Minibinder design against an XRE family transcriptional regulator

The target is an XRE family transcriptional regulator, or possibly one domain of it.

Target sequence: MSKFATKAAGNMFCQARYEAAKFNERLSSREGAAEELGVDRTRLARIELGSVTPYPEEVLLMADIYRAPELKGNYCREMCPLGKGMPKIENQDIDRIALRALCSFRKINEAKELLLDITADGVITEDEKPDLEKIINTLNEVNEVTQNLKNWIEKSLK

Starting binder: DESRRAFERIAELLRRDFGDHPDLRRLAELFREAAENAPPEEQSDEYGFGFFMLSVAYDEAVRARQ

All structures here are computed, and whether a change helps or hurts binding is a prediction that no measurement has confirmed.

The first variant is R26H+F49W+A57Y, and its predicted effect is strongly negative. In the starting binder, Arg26 forms a salt bridge with the target's Asp95, Phe49 lies against its Ala101, Leu102 and Phe105, and Ala57 meets its Ile153. The variant cannot be placed reliably on the target, so its contacts are unknown. Losing the charge and crowding the interface with larger rings are both plausible causes.

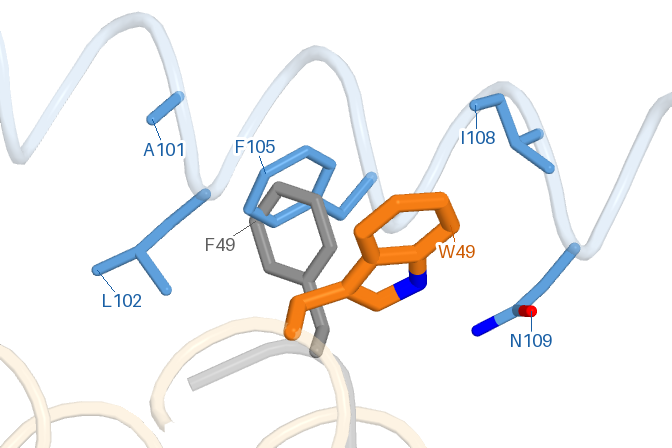
F49W near the target's Ala101, Leu102 and Phe105, with the old side chain gray, the new one orange and target residues blue. These views use one predicted model apiece and draw its polar contacts as dashes; the text follows the consensus of the predictions, so the two can differ.

L30S+A34V+F49M, also made from the starting binder, has a strongly negative predicted effect. Originally Leu30 rests on the target's Asp95 and Ala98, and Ala34 on its Leu102. Again no dependable complex emerges. Serine removes nonpolar surface, valine adds a branch and methionine replaces a flat ring with a flexible chain, but their effects cannot be separated.

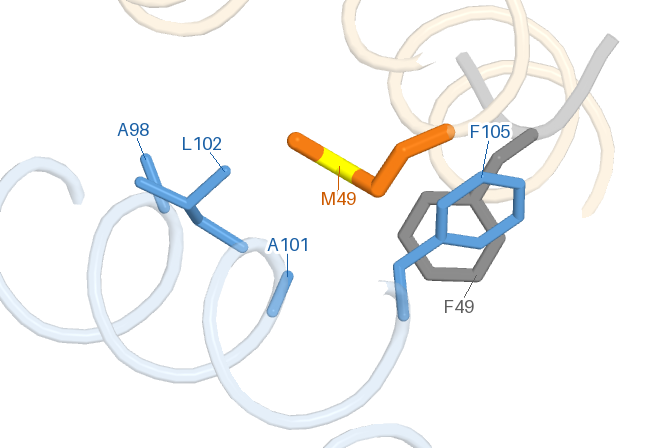
F49M beside the target's Ala98, Ala101, Leu102 and Phe105.

For D23Q+L27F+Y47D+D59R the predicted effect is positive, and it becomes the working design. Where Leu27 reached only the target's Ile94, Phe27 also covers Ala98 and Leu149, spanning two target helices. Gln23 keeps the contact with the target's Trp152, which the binder's Leu24 now joins. Binder positions 47 and 59 make no lasting contact before or after. Better filling of a nonpolar groove by Phe27 is a likely contribution, though it is not tested alone.

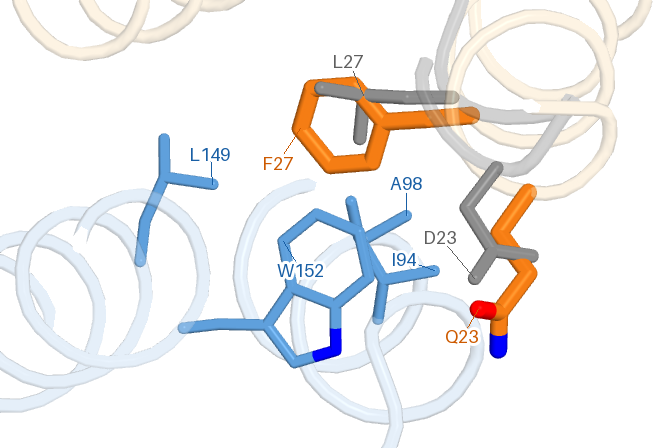
L27F and D23Q with the target's Ile94, Ala98, Leu149 and Trp152.

Adding A34G+A64V has a positive predicted effect, and both mutations are carried forward. Gly34 gives up alanine's contact with the target's Leu102 and makes a backbone hydrogen bond to its Arg106. Ala64 only grazed the target, whereas Val64 sits against Glu154 and Lys158, and the binder's Arg63 gains a salt bridge to Glu154. A closer fit at either site could account for the gain.

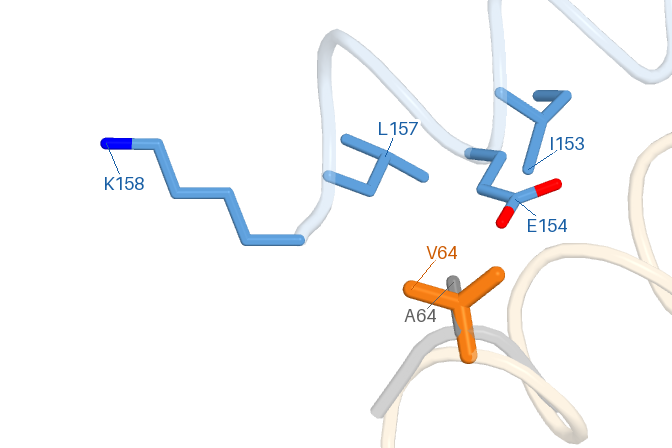
A64V near the target's Ile153, Glu154, Leu157 and Lys158.

The prediction for L30V+A57G+V64L is strongly negative. Val30 retains leucine's target contacts and adds Ile94, and Leu64 trades the target's Lys158 for Leu157. Gly57, however, largely loses alanine's contact with the target's Leu149, and the binder's His21 and Leu24 leave the target's Leu157 and Trp152. Glycine may both open a gap and loosen the binder helix.

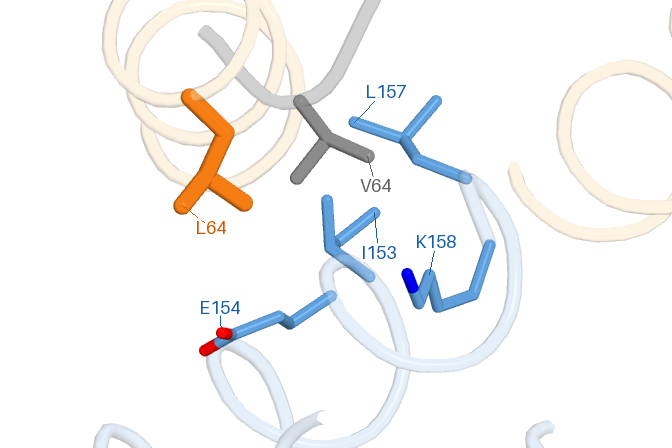
V64L alongside the target's Ile153, Glu154, Leu157 and Lys158.

L24V+F27M+R63H also has a strongly negative predicted effect. The shorter Val24 only brushes the target's Trp152. Met27 keeps the target's Ile94 but exchanges Ala98 and Leu149 for Trp152 and Ile153, and His63 loses the salt bridge to its Glu154. Each mutation removes something the working design had gained, so all may share the cost.

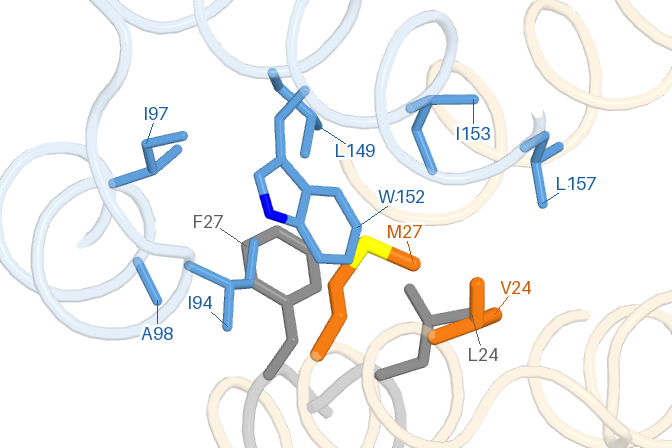
F27M and L24V among the target's Ile94, Ala98, Leu149 and Trp152.

With E42S+E46R the predicted effect is neutral, and the working design stands. Binder position 42 has no persistent contact in either form. Arg46 stays on the target's Phe105 but loses glutamate's salt bridge to Arg106, and the hydrogen bond from the binder's Gly34 disappears too. That a charge reversal costs so little suggests these polar links are dispensable.

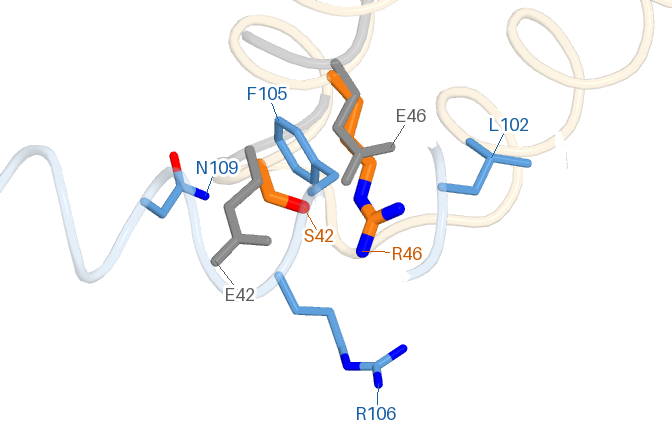
E46R and E42S with the target's Leu102, Phe105, Arg106 and Asn109.

F31L+G34Q+V56A gives a strongly negative prediction. The binder's Phe31 covered the target's Ala98, Ala101 and Leu102, while Leu31 just skims Leu102. Gln34 contacts that same leucine in place of the hydrogen bond to Arg106. Ala56 no longer reaches the target's Leu149 and Lys150 as valine did. Thinning the nonpolar contact on both target helices at once may be too much.

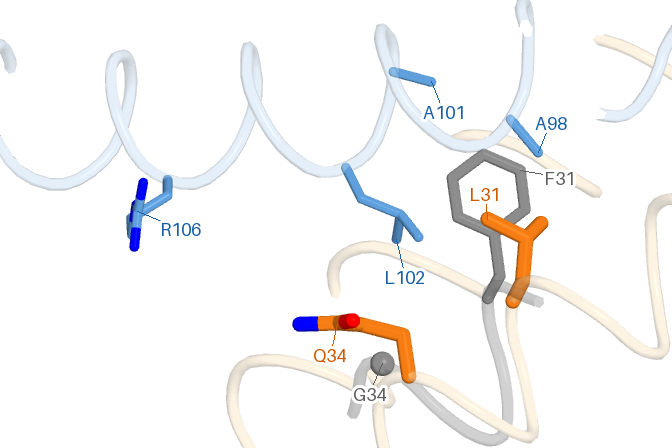
F31L and G34Q near the target's Ala98, Ala101, Leu102 and Arg106.

The predicted effect of D45E+E46I+F49Q is neutral, so it is not adopted. Glu45 swaps aspartate's salt bridge with the target's Lys112 for a hydrogen bond to Asn109. Ile46 is left with a glancing contact on the target's Leu102, and Gln49 keeps its Phe105 but loses Ala101. The binder's Phe52 and Met53 now meet Phe105, which may compensate for the missing ring.

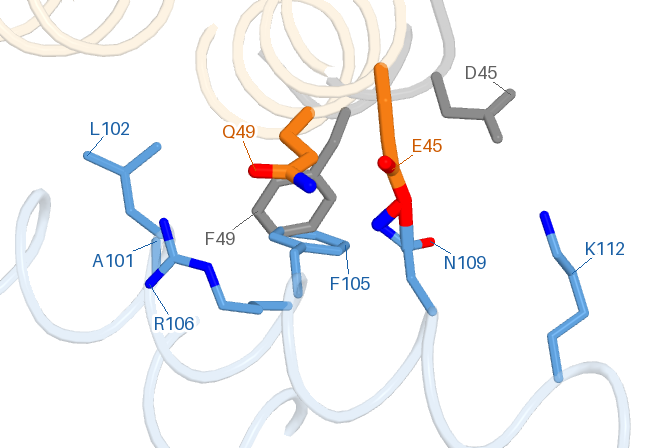
F49Q and D45E around the target's Phe105, Asn109 and Lys112.

For F31D+F49M the predicted effect is strongly negative, and no trustworthy binding arrangement is found. Both original binder rings contact the target's Ala101, Phe31 together with Ala98 and Leu102, and Phe49 together with Phe105. Aspartate would bring a charge to this nonpolar patch, which is probably costly, although Met49 may contribute as well.

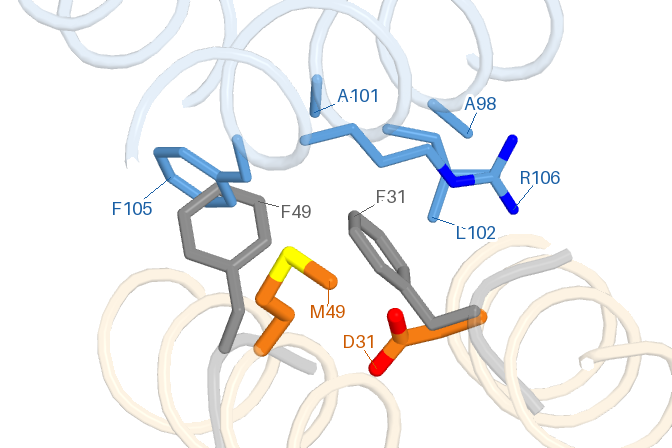
F49M and F31D by the target's Ala98, Ala101, Leu102 and Phe105.

F27A+E46R+A57I has a negative predicted effect. The binder shifts on the target, and Ala27 makes only marginal contact with Ile94 and Trp152 in place of the ring's broad coverage. Arg46 lies close to the target's like-charged Arg106, while Ile57 touches both its Leu149 and Ile153. Since Arg46 was tolerated earlier, the lost ring or the added bulk at 57 is the likelier cause.

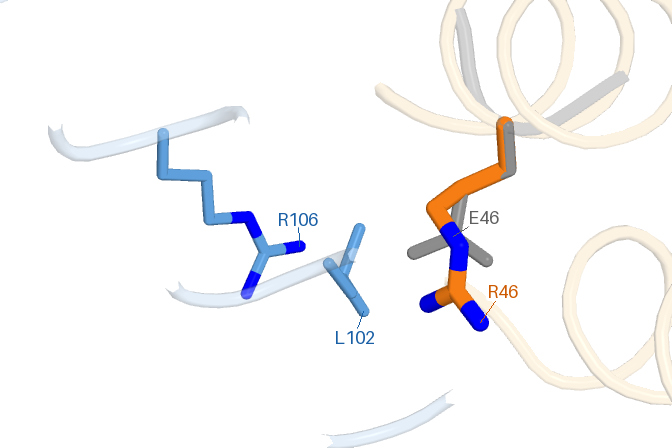
E46R with the target's Leu102 and Arg106, the old binder laid onto the new pose.

F27Q+L30K comes out strongly negative in the prediction. Gln27 retains only the target's Ile94. Lys30 forms a salt bridge with its Asp95 but gives up Ala98, and the binder's Phe31 withdraws from Ala101 and Leu102. A new charge pair apparently cannot repay the lost nonpolar contact.

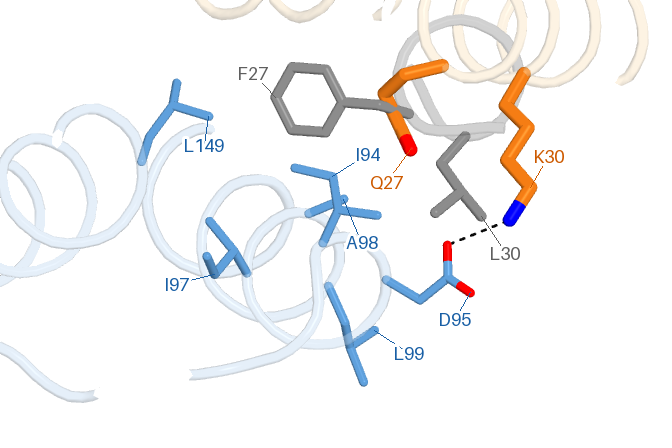
F27Q and L30K near the target's Ile94, Asp95, Ala98 and Leu149.

The predicted effect of F27A+F31L+D45E+F49Y is negative. Ala27 touches just the target's Ile94, and Leu31 keeps Ala98 and Leu102 but loses Ala101. Glu45 again hydrogen bonds to the target's Asn109, and Tyr49 exchanges its Ala101 for Arg106. The binder's Met53 picks up Ala98 and Leu149, the target residues Phe27 had covered, perhaps making up part of the loss.

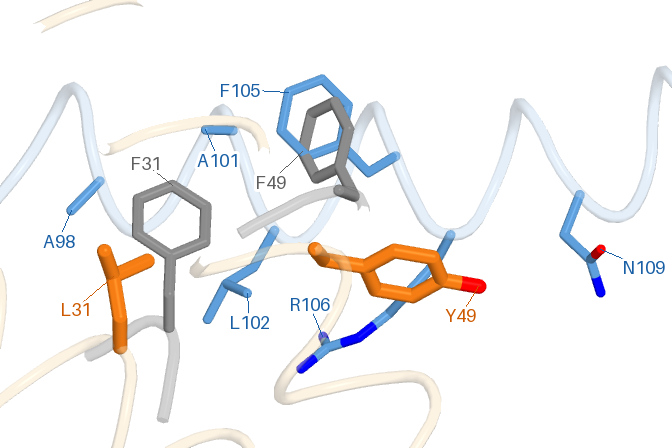
F49Y and F31L with the target's Ala98, Leu102, Phe105 and Arg106.

F27E+E60Y yields a strongly negative predicted effect, with no credible placement on the target. Glu27 would put a charge into the nonpolar groove that phenylalanine filled. The binder's Glu60 lay against the target's Lys150 and Ile153, close to the like-charged Glu154. Tyrosine would remove that repulsion, but any benefit cannot be seen in this pairing.

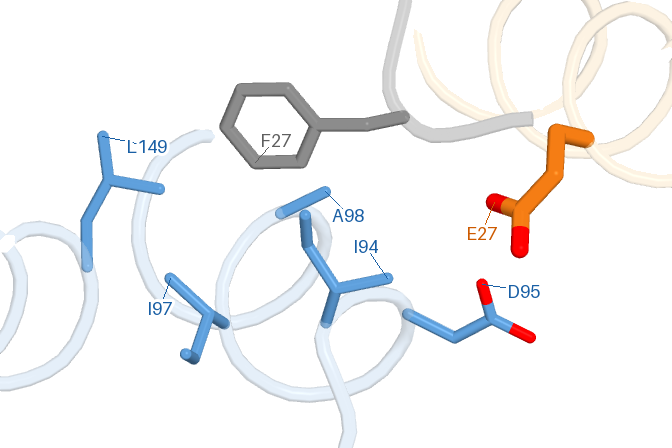
F27E near the target's Ile94, Ala98 and Leu149, the variant laid onto the earlier design's pose.

For Q23F+E46I the prediction is strongly negative. In the working design Gln23 touches the target's Ile94 and Trp152, and Phe23 extends this to Leu149 and Ile153. Ile46 keeps the target's Phe105 without the salt bridge. Meanwhile the binder's Leu24 loses Trp152 and its Phe31 loses Ala98. Ile46 appeared in a neutral variant, so the suspicion falls on the new ring displacing its neighbors.

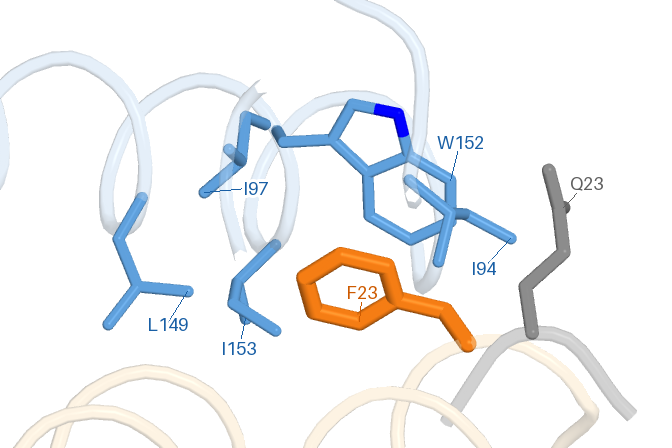
Q23F among the target's Ile94, Ile97, Leu149, Trp152 and Ile153.

L30N+F31H+E46F leaves the prediction essentially unchanged and is not kept. Asn30 hydrogen bonds to the target's Asp95 while still touching Ala98, and His31 retains only Leu102. Phe46 loses the salt bridge but spreads over the target's Leu102, Phe105 and Arg106, possibly offsetting the reduced contact at 31.

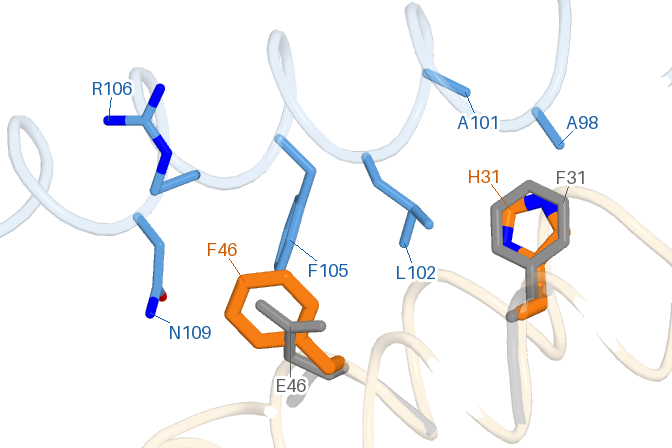
E46F and F31H beside the target's Leu102, Phe105 and Arg106.

The predicted effect of I10A+F31L+E46A is positive, and it becomes the working design. Binder position 10 makes no sustained target contact either way. Leu31 keeps only the target's Leu102 and Ala46 only its Phe105, and both polar links to Arg106 are gone. The binder's Phe27 gains the target's Ile97, and its Phe49 gains Ile108. Smaller neighbors may let these rings settle better, but the contacts do not fully explain the gain, and Leu31 also occurred in two negative variants.

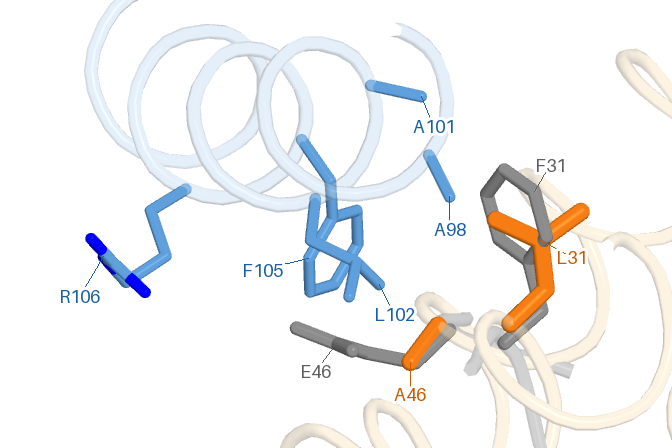
F31L and E46A near the target's Ala101, Leu102, Phe105 and Arg106.

This is the best design overall, carrying I10A+D23Q+L27F+F31L+A34G+E46A+Y47D+D59R+A64V. Its modelled interface is confident, and its predicted binding is far better than that of the starting binder.

Final binder: DESRRAFERAAELLRRDFGDHPQLRRFAELLREGAENAPPEEQSDADGFGFFMLSVAYREAVRVRQ

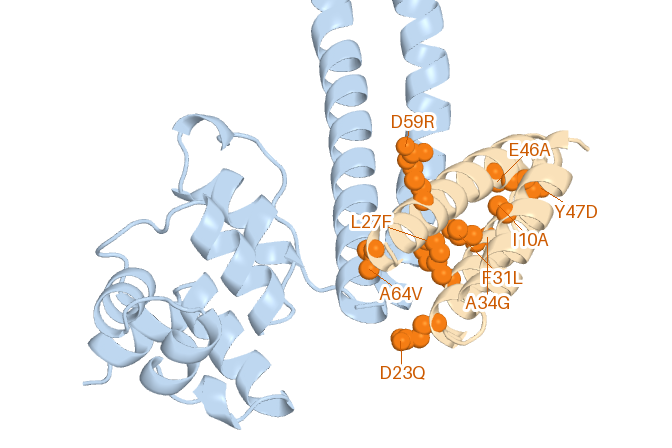
The whole final complex, with the target pale blue, the binder pale orange and side chains that differ from the start as orange spheres.

The predictions favor a binder whose second and third helices cover the target's nonpolar groove, with the caveat that no mutation was tested alone. The clearest preference is phenylalanine at binder position 27, against the target's Ile94, Ile97, Ala98 and Leu149. Every variant that replaces it is negative. Phe49 serves the patch around the target's Phe105, although glutamine is tolerated there in one combination. The binder's Leu24, Leu30, Leu31, Met53, Val56 and Val64 supply medium-sized nonpolar contacts, while the best design keeps Gly34 and Ala57 small.

At the edges, the favored design retains salt bridges from its Arg26, Asp45 and Arg63 to the target's Asp95, Lys112 and Glu154. The bridge to Arg106 appears unnecessary, and binder position 46 accepts varied side chains. The predictions argue against acidic residues at binder positions 27 and 31, a large ring at 23, and trimming nonpolar side chains on both sides of the groove at once.